# A nanobody against a DUF1292 protein

The surface this nanobody covers is a set of strands and neighbouring loops, rich in aromatic and acidic side chains, together with the target's C-terminal end. The target is a DUF1292 domain-containing protein from Negativicutes.

Target sequence: MKVRYIGPNQGVDAFTSNKIYAVVGVKVPWIKIIDDSGEDYVYLINEPRLLDSEVSGKFEIVEDDENGTLKKAFDEAKKWANPN

Starting nanobody: QVQLVESGGGLVQTGDSLRLSCAASGRTSSIYDMGWFRQAPGKERELVAAISSDGSKIYYADFAKGRFTISRDNAKNMLYLRMSSLKPEDTAVYYCAAPVLVPVGGSARLRLYWGQGTQVTVSS

Folding the sequences together gives this model.
């Protein structure tokens, strides 16, 4: 399972704009990703950023598994979003 | 290190209400968002509700909307789930979960921590 990060770079070693990342776990609203550090960390599916960043990017699904795990998680995360 | 401990589960009847609590201890300043998940036998853990660190964003699963209320008390490091109009299909182990700031690696990184769970059983 893989996603593309779209947005401003996050930190020195979290996300790079337009780079593809391996997804190693999903627990809506969170996603576990091997980021630029090479280690697995959790991020919000709908708000991928470091905690100290004021600006978020977004994830785009690049590769899903045969069960559509990422598709289901992204759809579920949209349903759980609470616009202010 | 962070510890999450759930309490308040039990055996109740259809239509009853129940309040779950999650006590956070240890490096609680490293806890931000929190949530409740549940796991019925033979199923994967599923989201029940989540709440942001300042309480400004709240998410509910469809089955929880209108019946369950998530809240938190940051002064006491407590997370709550008030469940009302309980049904047999709500029978599960309920888990407290939180993304926690890890002290190593790059800045502002999070890993998900879990409590041990509390059993809720709803009889017909």

All structures and binding changes here are computed, not measured in a lab. Numbering runs sequentially along each chain and follows no antibody scheme. Mutations are always in the binder, and each trial is compared with the reference, the best design so far.

## CDR3 and the target's strands

Do I58T and L112Q improve complementarity with the target? No, predicted binding worsens sharply. In the reference, binder Leu112 rests on target Lys27 and Trp30, while Ile58 only grazes the target. The variant has no reliable pose, so contacts cannot explain the loss.

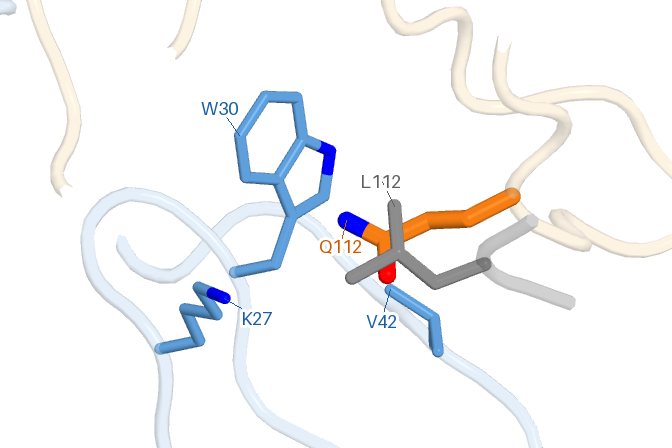
L112Q near target Lys27, Trp30 and Val42, with the old side chain gray, the new one orange and target residues blue. Throughout, dashed lines are the polar contacts of just the one model drawn; a bond that most other predictions lack is treated as absent in the text.

Should P99R, A108Y and R109K together count as a gain-of-binding variant? Yes, it gains predicted binding and becomes the reference. Pro99 touches only target Trp30, whereas the longer arginine also reaches Val42 and Leu44 and hydrogen-bonds to the Val42 backbone. Position 108 moves from target Leu50 and Leu51 to Asp52. Lys109 keeps the salt bridges to target Asp13 and Asp35 but loses a hydrogen bond to Tyr43. No single mutation can take the credit.

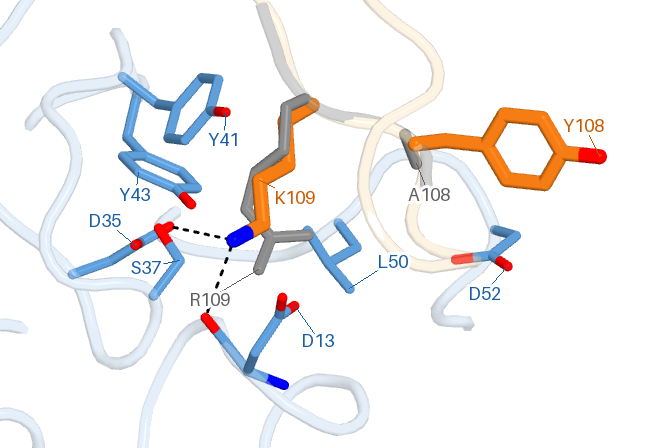
R109K and A108Y among target Asp13, Asp35, Tyr41, Tyr43 and Asp52.

If the reference acquires R99P, R111H and L112Y, which way would binding move? Far downward, the prediction says, and no dependable pose remains. Binder Arg111 normally pairs with target Glu39, bonds to the Asp40 backbone and lies against Tyr41. A shorter, mostly neutral histidine may fail to do this, but Arg99 and Leu112, both on target Trp30, change too.

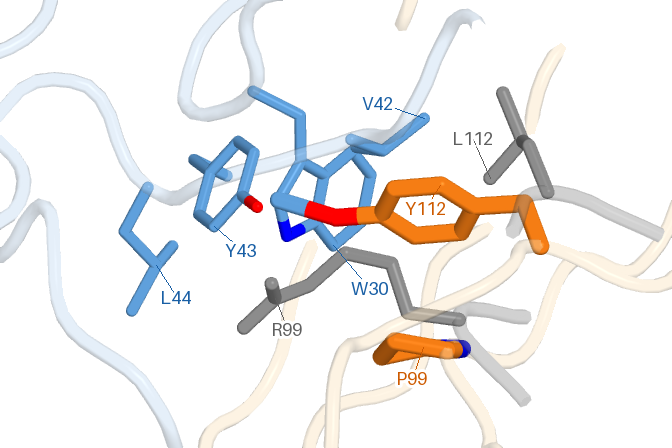
R99P and L112Y beside target Trp30, Val42 and Leu44.

Do L110R and L112M leave binding intact? No, they are predicted to impair it severely, leaving the pose uncertain. Binder Leu110 pairs backbone to backbone with target Val42 and leans on Leu51, where a charge may be unwelcome. The effect of methionine beside target Trp30 cannot be separated out.

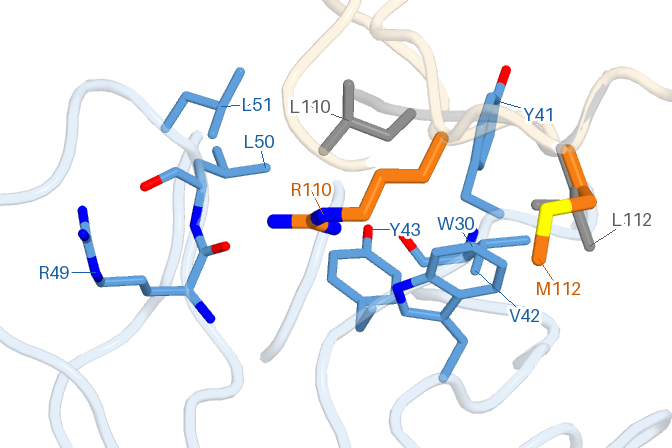
L110R and L112M laid onto the reference pose, near target Trp30, Val42 and Leu51.

## CDR3 around Trp30 and the acidic loops

Does the variant with S107T and L112Q bind more tightly than the reference? Yes, it is predicted to, and both mutations carry forward. Binder residue 107 trades a hydrogen bond with target Asp13 for one with Asp52, and now touches Val12. Gln112 keeps leucine's contact with target Trp30 and adds Lys32 and Val42, a mixed patch that may suit a polar-tipped chain. L112Q also appears in the first trial, so its partner mutation or the background evidently matters.

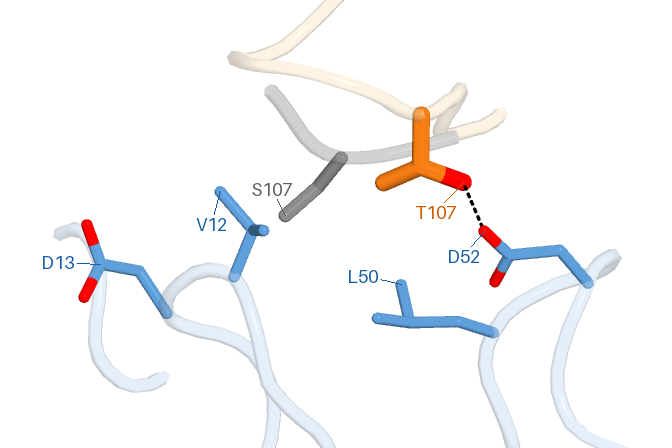
S107T with target Val12, Asp13, Leu50 and Asp52.

Do R99P and R111Q improve the fit? No, modelled binding falls steeply and the binder cannot be placed reliably. Proline lacks the reach of Arg99 across target Trp30, and glutamine lacks the charge that Arg111 offers Glu39. Either could contribute.

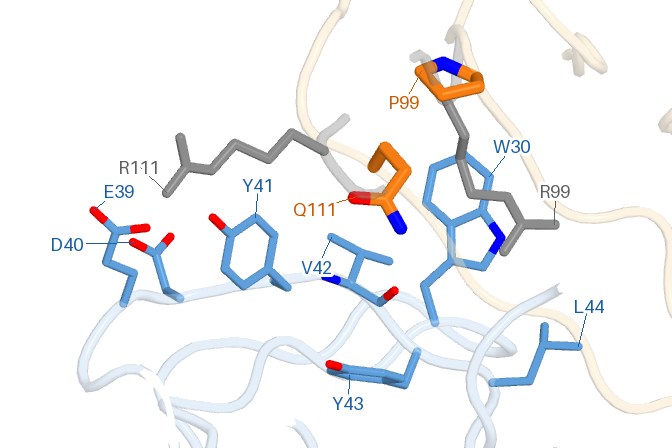
R111Q and R99P laid onto the reference pose, near target Trp30, Glu39 and Tyr41.

Is the combination of Y32R, A97R and R99T a gain-of-binding variant? No, it loses much predicted binding and has no trustworthy pose. Binder Tyr32 covers target Leu51, while Ala97 and Arg99 meet Trp30. Two new arginines at these nonpolar contacts may be hard to accommodate.

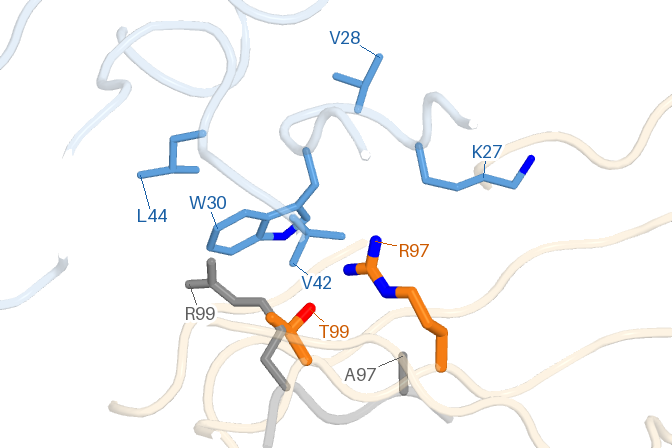
R99T and A97R around target Lys27, Trp30 and Val42.

Where would binding go with R99P, K109R and R111Y? Most likely far down, with no convincing modelled pose. The binder keeps a positive residue at 109, opposite target Asp35, but gives up the arginines at Trp30 and Glu39.

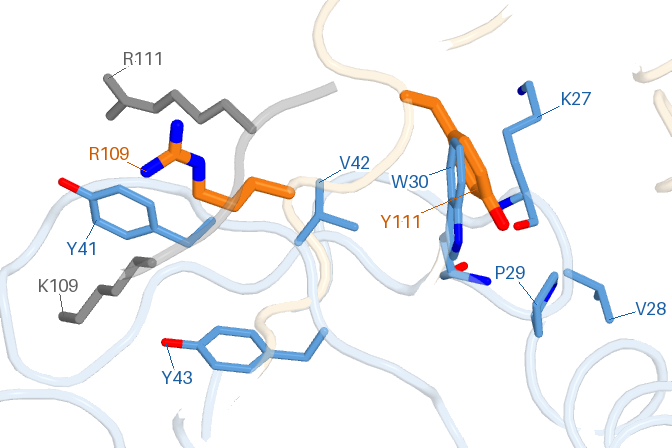
K109R and R111Y laid onto the reference pose, with target Trp30, Tyr41 and Tyr43.

Does binding survive Y32L, R99L and G105F intact? No, the predicted damage is large and the pose is unresolved. Leucines seem reasonable against target Leu51 and Trp30, but greasiness does not guarantee fit. Binder Gly105 only brushes target Val12, and replacing it could also restrict the shape of CDR3.

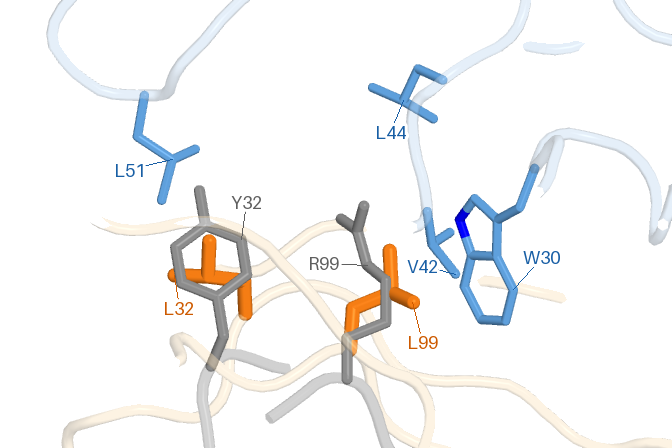
R99L and Y32L near target Trp30, Leu44 and Leu51.

Do R99D, K109R and Q112I tighten binding? No, it is predicted to be much weaker, and no pose is credible. Aspartate shortens binder position 99 and reverses its charge, while isoleucine removes the polar tip at 112. Both original residues touch target Trp30.

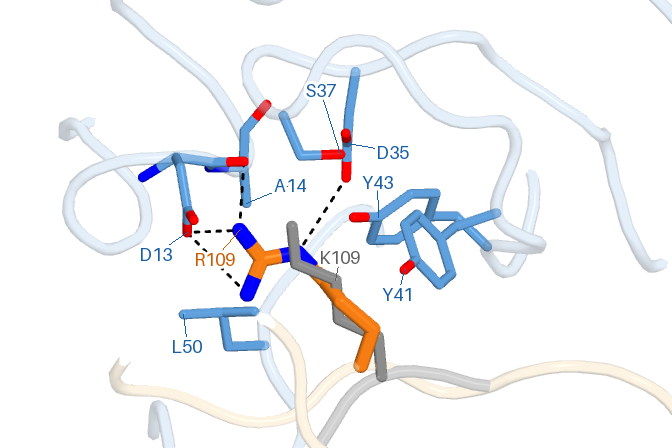
K109R among target Asp13, Asp35, Tyr41 and Tyr43.

Do K109R and Q112I alone improve complementarity? No, predicted binding again worsens greatly. Binder Arg109 adds a salt bridge to target Asp13 and a hydrogen bond to Tyr43. However, Ile112 misses target Lys32, and binder Trp114 leaves Lys27 and Trp30. The losses may outweigh the gains, so extra polar bonds are no assurance of a better design.

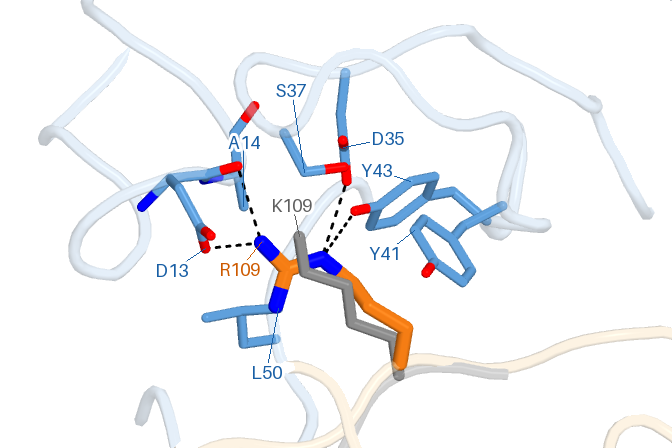
K109R beside target Asp13, Ala14, Asp35 and Tyr43.

## CDR2 and the target's C-terminal end

Should I58M with Y59Q be considered a gain of binding? Yes, the prediction improves and this becomes the reference. Binder Tyr59 simply rests on target Trp80, whereas glutamine keeps that contact, adds Ala81 and hydrogen-bonds to its backbone. Binder Tyr32 and Asp33 also engage target Asn84. Ile58 scarcely reaches the target and Met58 makes no lasting contact, so Gln59 is the likelier contributor, though it is not tested alone.

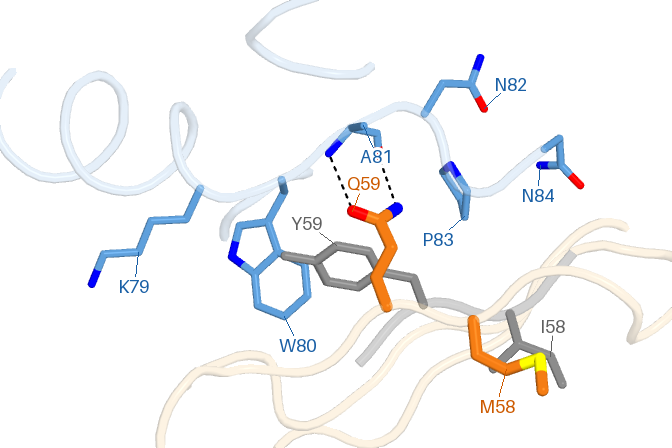
Y59Q and I58M along target Trp80, Ala81 and Asn84.

If the reference takes on Y32R, S53G and R111Q, which way does binding move? Steeply downward, by prediction. Binder Tyr32 and Ser53 both hydrogen-bond to target Asn84, and neither replacement does. Binder Asp33 and Lys57 lose their bonds to it too. Gln111 stays on target Tyr41 but drops the bond to the Asp40 backbone.

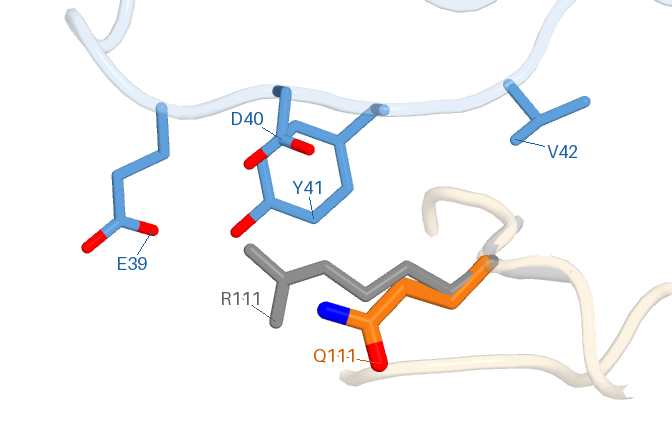
R111Q with target Glu39, Asp40 and Tyr41.

Do S53G and A97I leave binding intact? No, modelled binding suffers badly. Binder Ile97 touches target Trp30 just as alanine does. Gly53, lacking serine's hydroxyl, hardly meets target Asn84, and binder Ser52 and Lys57 lose their contacts with it. A loosened hold on the C-terminus is a plausible cause.

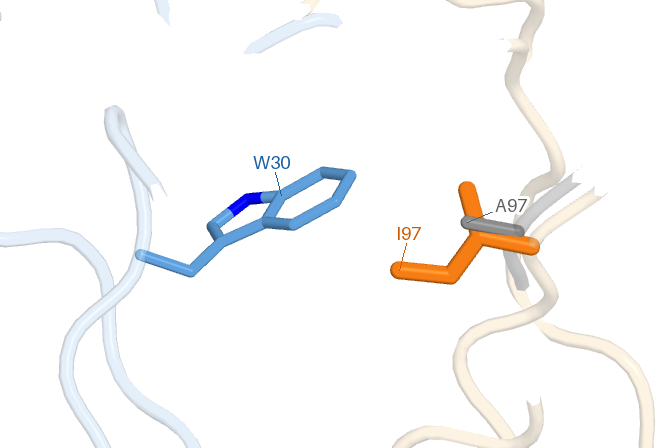
A97I beside target Trp30.

Does the variant with Q59Y and R111E bind more tightly? No, it is expected to bind far more weakly. Binder Tyr59 keeps target Trp80 but loses Ala81. Glu111 loses the bond to the target Asp40 backbone and brings a negative charge near Glu39 and Asp40, which probably repel it.

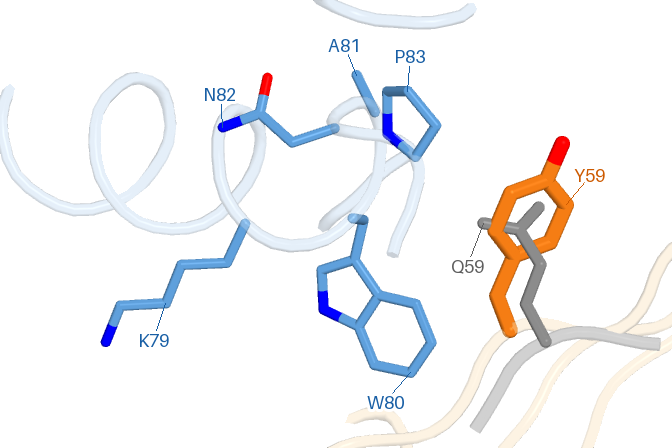
Q59Y near target Trp80, Ala81 and Pro83.

## The contacts at Leu51, Trp30 and Trp80

Do R99G and L110A improve complementarity? No, predicted binding drops sharply, without a reliable pose. Both strip away side-chain bulk, Arg99 from target Trp30 and Leu44, and Leu110 from Leu51. Alanine could still pair with the target Val42 backbone, so lost packing or added flexibility may be responsible.

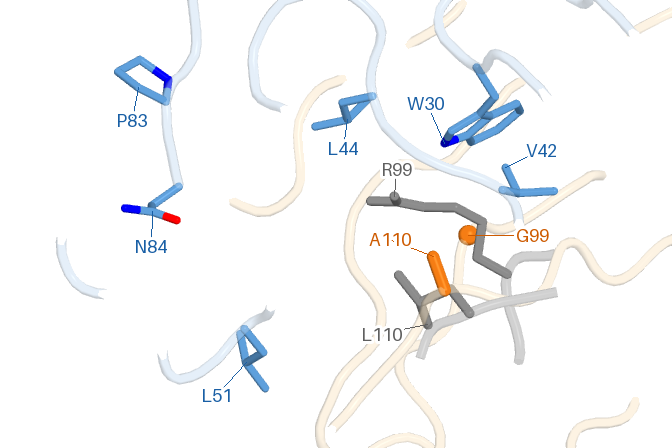
L110A and R99G near target Trp30, Val42, Leu44 and Leu51.

Do D33S, T107S and Y108L make a gain-of-binding variant? No, the predicted loss is large and the binder's placement is uncertain. In the reference, Asp33 touches target Pro83 and bonds to Asn84, Thr107 bonds to Asp52, and Tyr108 only skims Leu50 and Leu51. These contacts do not reveal which mutation matters.

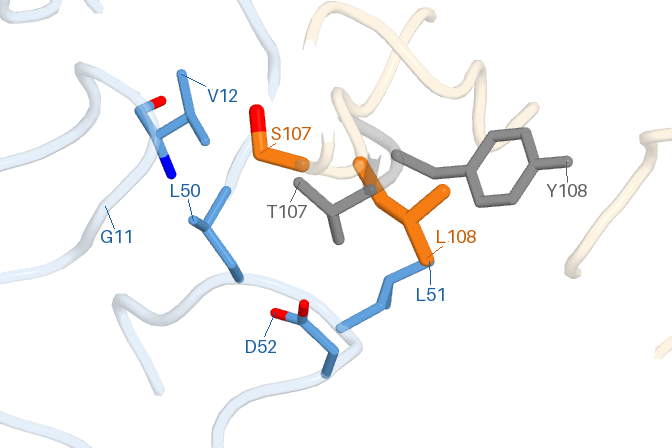
T107S and Y108L laid onto the reference pose, near target Leu50, Leu51 and Asp52.

Where would Q59Y and Q112I send binding? Downward, most likely, though the predicted loss is less severe than the others. Binder Tyr59 touches target Trp80 and Ala81 but lacks glutamine's backbone hydrogen bond. Ile112 keeps target Trp30 and Val42, while binder Trp114 again slips off Trp30.

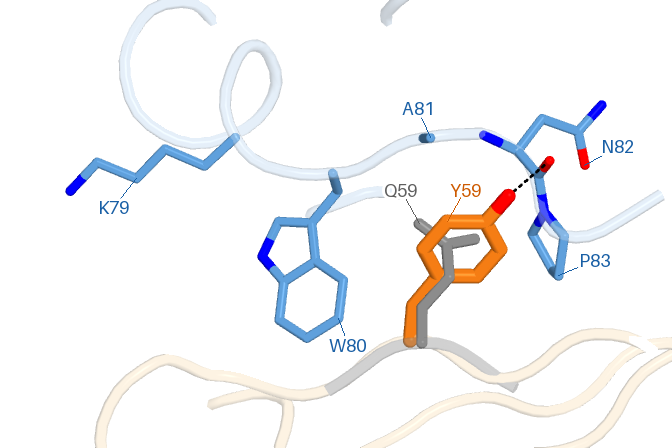
Q59Y with target Trp80, Ala81 and Asn82.

## What this target wants

The best design carries I58M, Y59Q, P99R, S107T, A108Y, R109K and L112Q. It has a confidently modelled interface and is predicted to bind far better than the start.

Final nanobody: QVQLVESGGGLVQTGDSLRLSCAASGRTSSIYDMGWFRQAPGKERELVAAISSDGSKMQYADFAKGRFTISRDNAKNMLYLRMSSLKPEDTAVYYCAARVLVPVGGTYKLRQYWGQGTQVTVSS

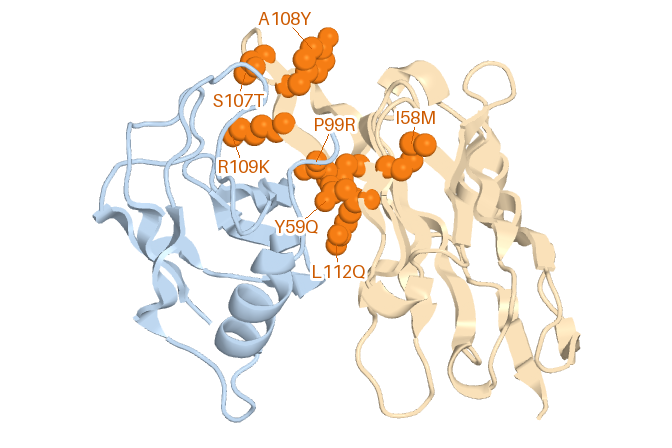
The final complex, with the target pale blue, the binder pale orange and the side chains that differ from the start as orange spheres.

Mutations always come in groups here, so preferences at single positions are inferences. Around target Trp30, the predictions favor the long Arg99 and polar-tipped Gln112, supported by binder Phe37, Ala97 and Trp114. Along target Asp40 to Val42, they favor nonpolar Leu110 and positive Arg111, both bonded to the target's backbone. Binder Lys109 supplies a charge for target Asp35, and Thr107 a hydroxyl for Asp52.

At the target's C-terminal end, the predictions favor hydrogen-bonding side chains: binder Gln59 for the Ala81 backbone, and Tyr32, Asp33, Ser53 and Lys57 around Asn84.

They argue against replacing binder Arg99, Leu110 or Arg111, against glycine at 53 or isoleucine at 112, and against returning to tyrosine at 59, since every variant with one of these changes is predicted to bind more weakly than its reference.